Tuning a minibinder against a Sphingopyxis helix-destabilizing protein

The starting design is a 66-residue minibinder that lays its first helix across the strands of a helix-destabilizing protein from Sphingopyxis, with its second helix touching the edge of the site. All structures and binding effects here come from computation, not experiment.

Target: MKQKADFIITGRIGKIDAKEKVAHIDVATKYPYKDKDDNWKDRTVWNRVTLFKKQHERVTEIGVGDLVTFEGRVGQSSYERNGVRHYNVDLTVNDFTIERRKGEQATTTNDTPPAEDDDHVPF

Starting design: SNLSEGELETFYFFAEAYADQLREMRGEERRAKAREIYAWFRENYGGSADLMAFIRALLERVLREN

Folding the sequences together gives this model.
Amino acid sequence: MKQKADFIITGRIGKIDAKEKVAHIDVATKYPYKDKDDNWKDRTVWNRVTLFKKQHERVTEIGVGDLVTFEGRVGQSSYERNGVRHYNVDLTVNDFTIERRKGEQATTTNDTPPAEDDDHVPF
Amino acid sequence: SNLSEGELETFYFFAEAYADQLREMRGEERRAKAREIYAWFRENYGGSADLMAFIRALLERVLREN
């Protein structure tokens, strides 16, 4: 069995920090969750993904506000400063798919049959 | 500059997303972050005075929660 450490993140692009050979993208994802009172709420989480090589060359295909699915490899790195160890989650993009542009509406499709409408009440 | 329903959806998405980010912060860096967030909305939505007024009020409210 091949070993894998993969991620999939779908979210809206908040920032693109493109440099000569690397791009960092901040992605906001909205999660539903139940609070302690059993009410549904939304929580936003932010993740930073990194594009190298071929994916870096494609960074011009996406813009701030776009809804994009990124998939790739997850790893953890760390460094020490002032006696404290700091951890980073490294999310390296293998491919991405544009789900929706910033100006496009979410499409909902209902399978409700068209209603016959002879009830034109003007009031 | 009128915004489509999709552009408004995106605006409110980020209003909520950045407000959540600000709520998780403490101390003097919160005000600096709020200014950064305001600048982001000004760059992307500055053509709508109503949306910018909404963002200003939202950020001021979040800052008072601390």
């Amino acid at each position: 069995m091949k070993q894998k450490a993969d991620f999939i993140i779908t979210g809206r692009i908040g920032k693109i920090d493109a440099k000569e050979k690397v791009a960092h993208i901040d992605v906001a994802t909205k999660y539903p969750y139940k609070d302690k009172d059993d009410n549904w709420k939304d929580r936003t989480v932010w993740n930073r993904v990194t594009l190298f090589k071929k994916q870096h060359e494609r960074v011009t295909e996406i813009g701030v506000g776009d809804l994009v699915t990124f998939e790739g490899r997850v790893g953890q790195s760390s460094y020490e400063r002032n006696g404290v160890r700091h951890y980073n989650v490294d999310l390296t993009v293998n491919d991405f798919t544009i789900e929706r542009r910033k100006g496009e509406q979410a499409t909902t499709t209902n399978d409700t049959p068209p209603a016959e409408d002879d009830d034109h009440v003007p009031f | 500059s009128n915004l489509s329903e999709g552009e408004l959806e995106t605006f409110y998405f980020f209003a909520e997303a950045y407000a959540d980010q600000l709520r998780e912060m403490r101390g003097e860096e919160r005000r600096a972050k709020a200014r950064e967030i305001y600048a982001w909305f000004r760059e992307n939505y500055g053509g709508s005075a109503d949306l910018m007024a909404f963002i200003r009020a939202l950020l001021e409210r979040v800052l008072r929660e601390n």

Binder F13 and F14 pack around target R12, while binder A17, Y18 and Q21 gather at target W46. Polar contacts flank this patch. Each variant is made from the best design so far, called the parent, and replaces it only if predicted to bind better.

The first variant changes G to I at position 6, T to Q at 10 and A to S at 17. G6 grazes the target's K102–Q105 loop, T10 hydrogen-bonds to target R12 and K102, and A17 rests on target T44 and W46. Predicted affinity is far lower. No reliable pose emerges, so the contacts cannot single out a cause.

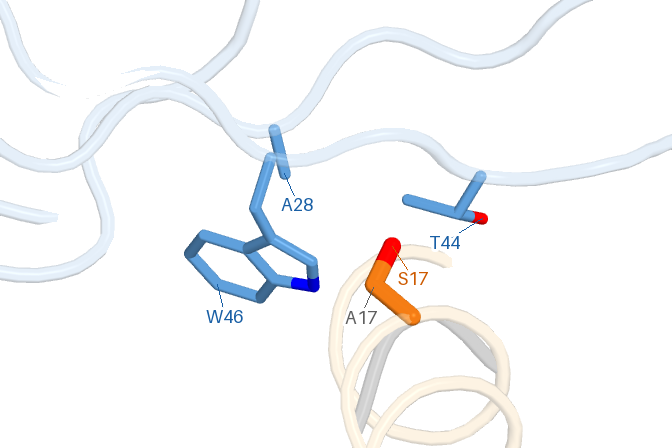
A to S at 17 near target T44 and W46, with the old side chain gray, the new one orange and target residues blue. In every panel, a dashed line is a polar contact in that particular model; the text follows the consensus of the predictions, so the two can differ.

Next come E to Y at position 7, T to R at 10 and F to W at 13. E7 brushes the target loop, while T10 and F13 share target R12. This variant is expected to be a much weaker binder. Its placement is uncertain, but arginine beside target R12 could be repelled.

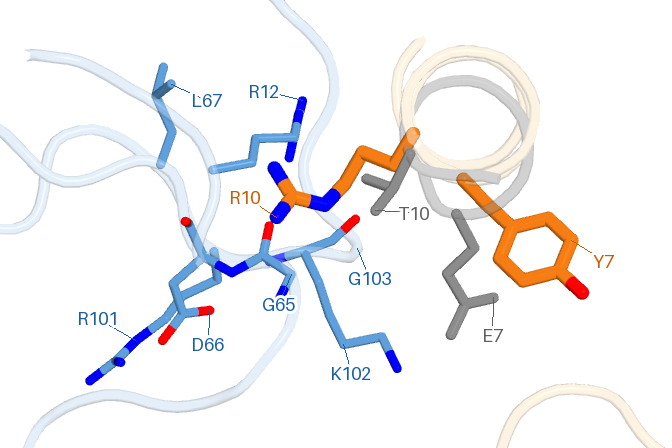
T to R at 10 and E to Y at 7, near target R12 and K102.

Another variant has E to L at position 5, E to N at 7 and A to L at 17. Both glutamates touch the target loop, and A17 lies against target W46. It is predicted to bind far worse, with no clear pose. Leucine may be too bulky for alanine's space.

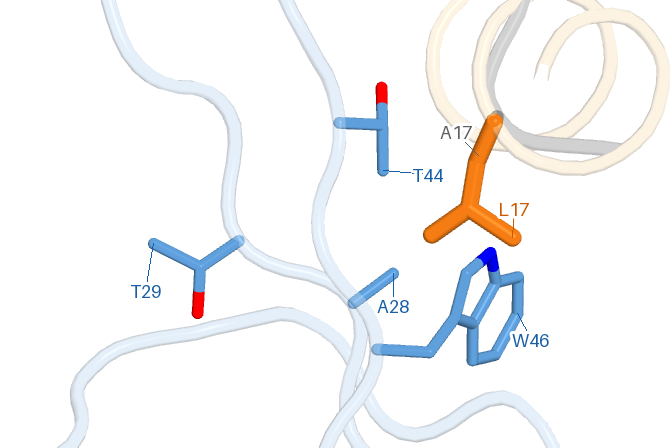
A to L at 17, near target T44 and W46.

F to D at position 13 comes with E to R at 24 and N to S at 44. F13 covers target R12, A28 and K30; the others skim target R43 and V64. The mutations are predicted to destabilize the complex severely. No dependable pose remains, plausibly because aspartate cannot replace the ring's packing.

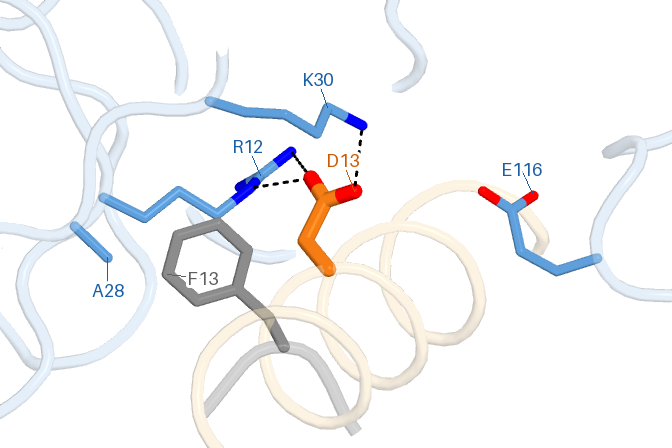
F to D at 13, near target R12, A28 and K30.

E to D at position 9, T to V at 10 and E to F at 16 alter the polar partners of target R100, R12 and K30, respectively. Predicted affinity is much lower. The binder shifts, both salt bridges vanish, and V10 merely leans on target K102. Valine matches threonine's shape but lacks its hydroxyl, so lost hydrogen bonds probably contribute.

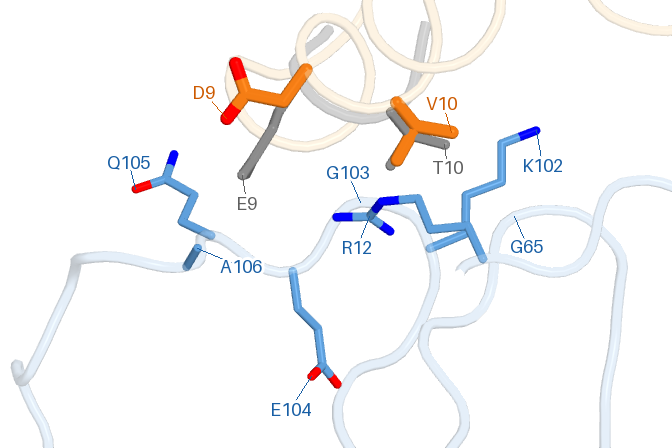
T to V at 10 and E to D at 9, near target R12 and K102.

Now take D to E at position 20 and Q to M at 21. D20 hydrogen-bonds to target T44, and Q21 lies on target W46. The pair is predicted to bind better and becomes the parent. E20 keeps those hydrogen bonds, and both it and binder E24 form salt bridges with target R43. Glutamate's reach may help, as may a less polar methionine against the tryptophan ring.

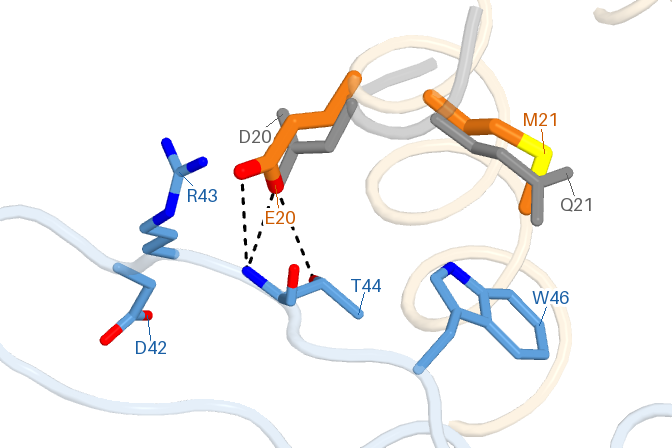
D to E at 20 and Q to M at 21, near target R43, T44 and W46.

This parent receives L to I at position 8, F to Y at 13 and W to I at 40. L8 has no lasting contact, F13 covers target A28, and W40 touches target G14 and V64. The result is expected to be a far weaker binder. Y13 hydrogen-bonds to the target A28 backbone and I40 meets target K15, but binder E9 loses its salt bridge and binder T10 some packing. These mixed changes do not explain so large a drop.

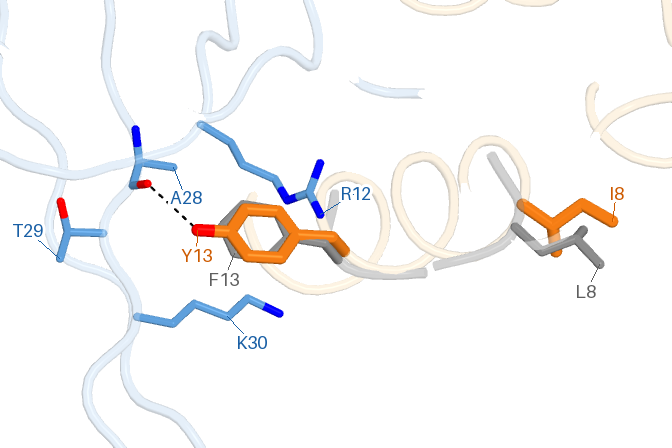
F to Y at 13 and L to I at 8, with target R12, A28 and K30.

F to L at position 13 and Y to F at 18 change rings that contact target R12 and W46, respectively. Predicted affinity falls steeply, and no pose is convincing. Losing the ring at 13, the hydroxyl at 18 or both could be responsible.

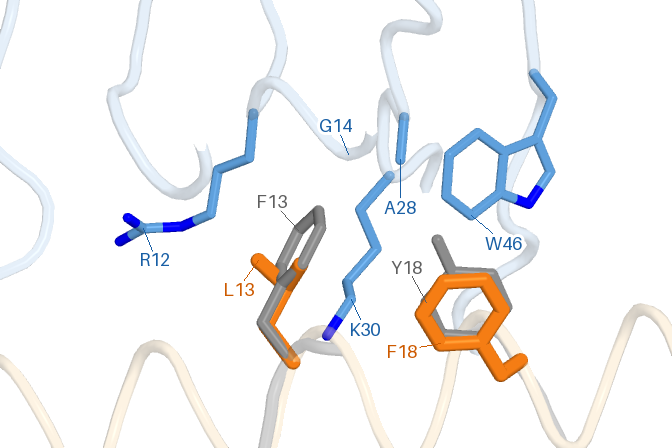
F to L at 13 and Y to F at 18, near target R12 and W46.

The next mutations are E to A at position 5, F to Y at 13 and Y to F at 45. E5 touches target Q105, F13 spans target R12, A28 and K30, and Y45 has no consistent partner. Together they are predicted to stabilize the complex, and all are kept. Y13 hydrogen-bonds to the target A28 backbone, while binder F45 and N44 engage target K102. Since Y13 also appeared in a losing variant, the accompanying mutations evidently matter.

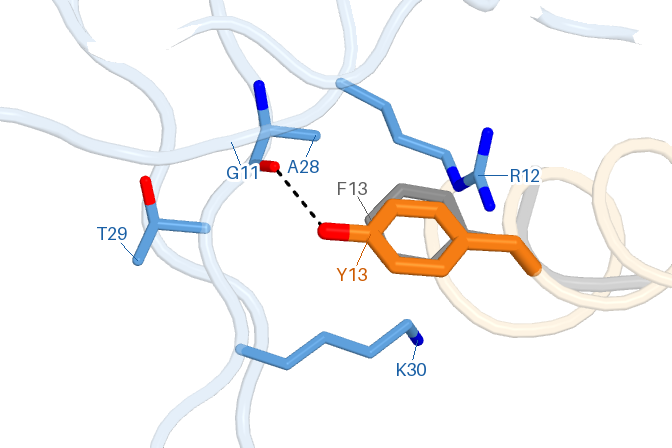
F to Y at 13, near target R12, A28 and K30.

A to R at position 5, A to N at 17 and E to R at 20 follow. A5 meets target Q105, and the other two meet target T44. The variant is predicted to bind much worse and has no settled placement. Asparagine may crowd position 17, and binder R20 may repel target R43.

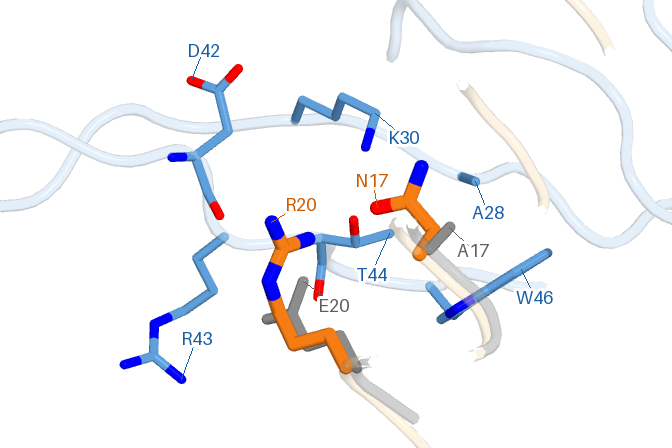
E to R at 20 and A to N at 17, near target R43, T44 and W46.

Consider F to V at position 14, Y to S at 18 and E to L at 20. Both rings press on target W46, and E20 hydrogen-bonds to target T44. A much weaker binder is expected. There is no trustworthy pose, but shrinking two central side chains while removing a carboxylate probably costs both packing and hydrogen bonds.

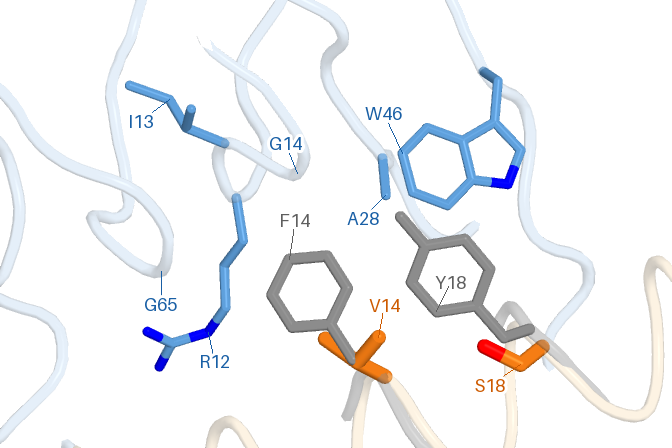
F to V at 14 and Y to S at 18, near target G14 and W46.

E to I at position 20, E to Y at 24 and N to H at 44 affect contacts with target T44, R43 and K102, respectively. Predicted affinity is far below the parent's. H44 retains its backbone bond, but I20 only packs and Y24 loses the salt bridge, suggesting that the acids matter here.

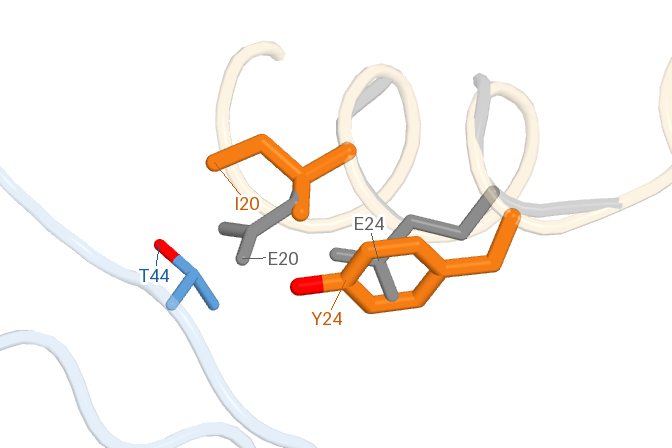
E to I at 20 and E to Y at 24, with target T44.

E to R at position 16 and E to M at 20 replace the acids bonded to target K30 and T44. This is predicted to destabilize the complex greatly. R16 reaches target F123 but sits near the positive target K30, and M20 packs without hydrogen bonds. Repulsion and lost bonding are both plausible causes.

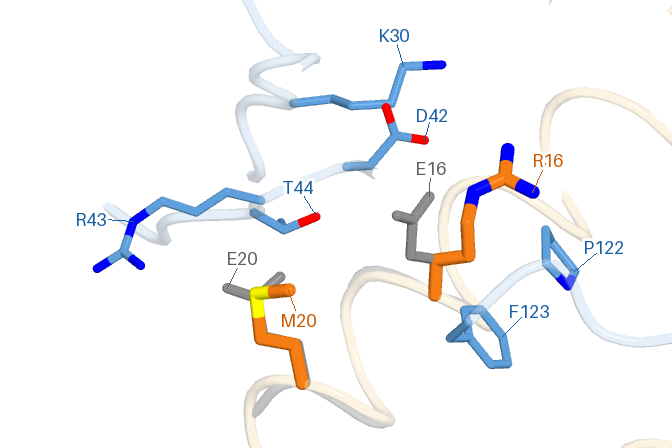
E to M at 20 and E to R at 16, near target K30, T44 and F123.

E to D at position 7 joins E to R at both 20 and 24. E7 grazes target K102, while E20 and E24 contact target R43. The variant is predicted to bind far worse. D7 gains a salt bridge to target K102, but R20 trades target T44 for the D42 backbone and R24 disengages. Positive charge seems poorly suited beside target R43.

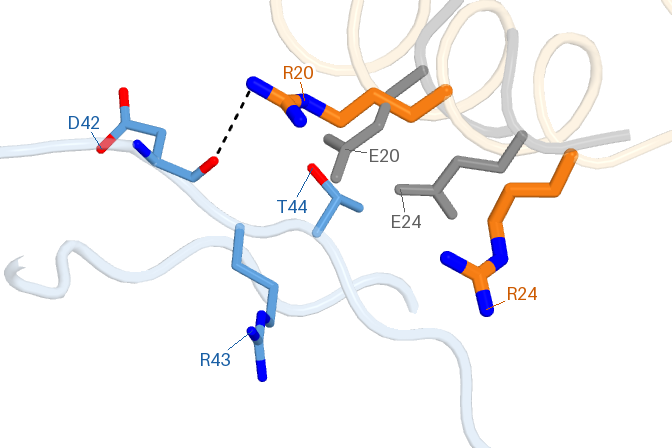
E to R at 20 and 24, with target D42, R43 and T44.

F to Q at position 14 and Y to P at 18 exchange two rings lying against target W46. Predicted affinity drops sharply, with no well-defined pose. Proline probably disturbs the helix, and glutamine puts a polar group into a packing site.

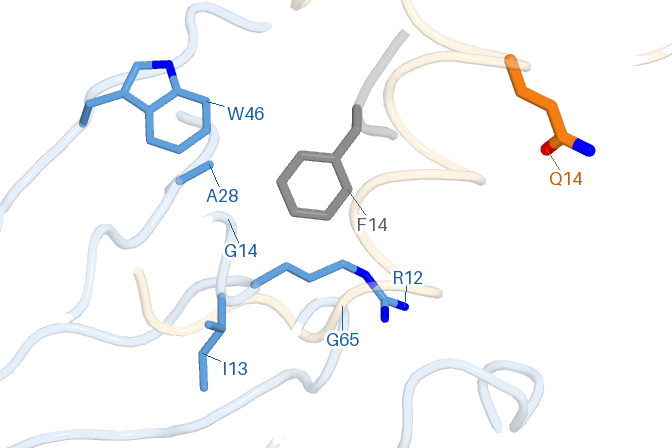
F to Q at 14, near target R12, I13, G14 and W46.

Another combination is F to L at position 14, A to S at 17 and W to I at 40. F14 contacts target R12 through G14 and W46, A17 touches target T44, and W40 hydrogen-bonds to target G14. This variant is expected to be a stronger binder and takes over as parent. L14 touches only lightly, but S17 hydrogen-bonds to target K30 and T44. Binder Y18 now bonds to the target G14 backbone, and target K15 gains packing from binder I40 and a salt bridge from binder E36. These gains may outweigh the lost rings. Both S17 and I40 appeared in losing variants, so a group's outcome need not apply to each member.

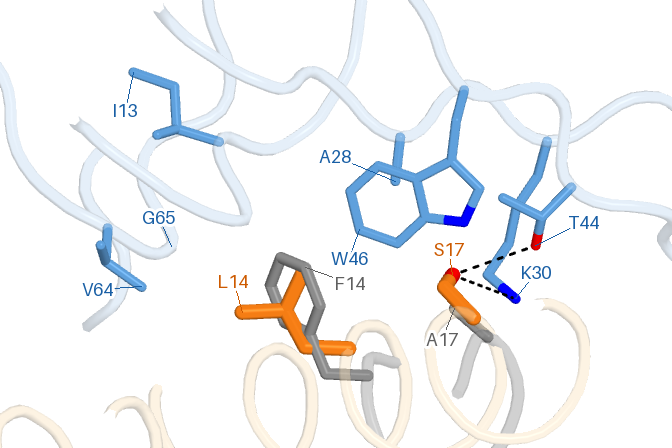
F to L at 14 and A to S at 17, near target K30, T44 and W46.

A to T at position 5, Y to A at 13 and N to K at 44 change partners of target Q105, A28 and K102, respectively. Predicted affinity is lower. The binder moves, all three contacts disappear, and A13 touches only target R12. The missing ring likely contributes.

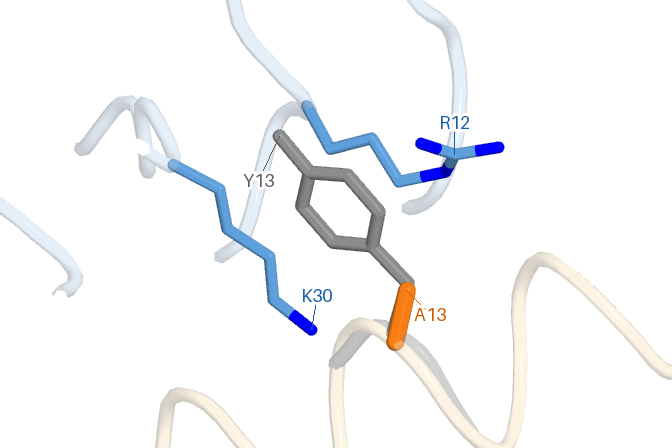
Y to A at 13, near target R12 and K30.

E to D at position 7 is combined with L to K at 14 and E to Q at 16. E7 holds target K102, L14 skims target R12, and E16 pairs with target K30. Much worse binding is predicted, without a reliable pose. Lysine may be repelled by target R12, and glutamine cannot preserve the salt bridge.

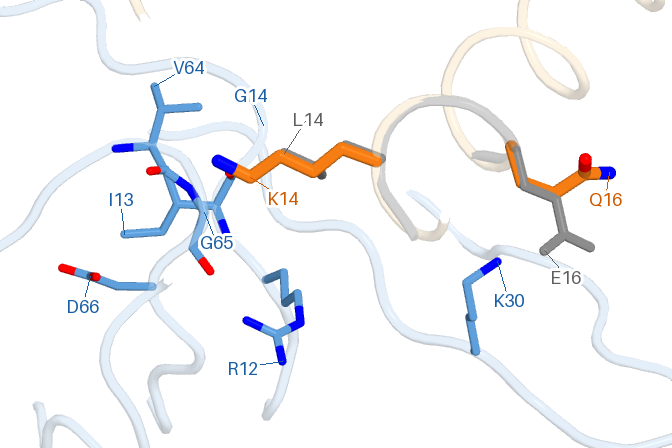
L to K at 14 and E to Q at 16, near target R12 and K30.

The best design carries A5, Y13, L14, S17, E20, M21, I40 and F45, and is predicted to bind far better than the start.

Final design: SNLSAGELETFYYLAESYAEMLREMRGEERRAKAREIYAIFRENFGGSADLMAFIRALLERVLREN

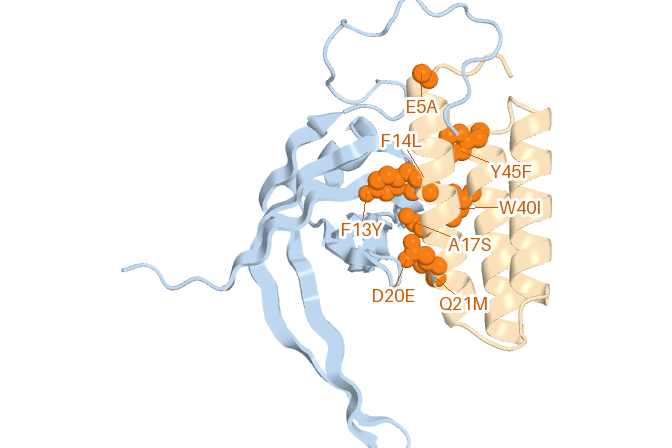
The final complex, with the target pale blue, the binder pale orange and side chains that differ from the start as orange spheres.

The predictions favor a first helix that mixes packing with well-placed polar groups, though no mutation was tested alone. They favor threonine at 10 for target R12 and K102, an aromatic ring at 13 over target A28, a sizeable hydrophobic residue at 14, and a small one such as serine at 17. Glutamates at 16 and 20 suit target K30, R43 and T44, while tyrosine at 18 and methionine at 21 cover target W46. On the second helix, binder E36 and I40 engage target K15, and binder N44 meets target V64 and K102.

The predictions disfavor positive charges facing the target's basic residues, bulk at 17, losing the ring at 13, polar residues at 14, proline within the first helix, and trading the hydrogen bonds at 10 or 20 for hydrophobic contact.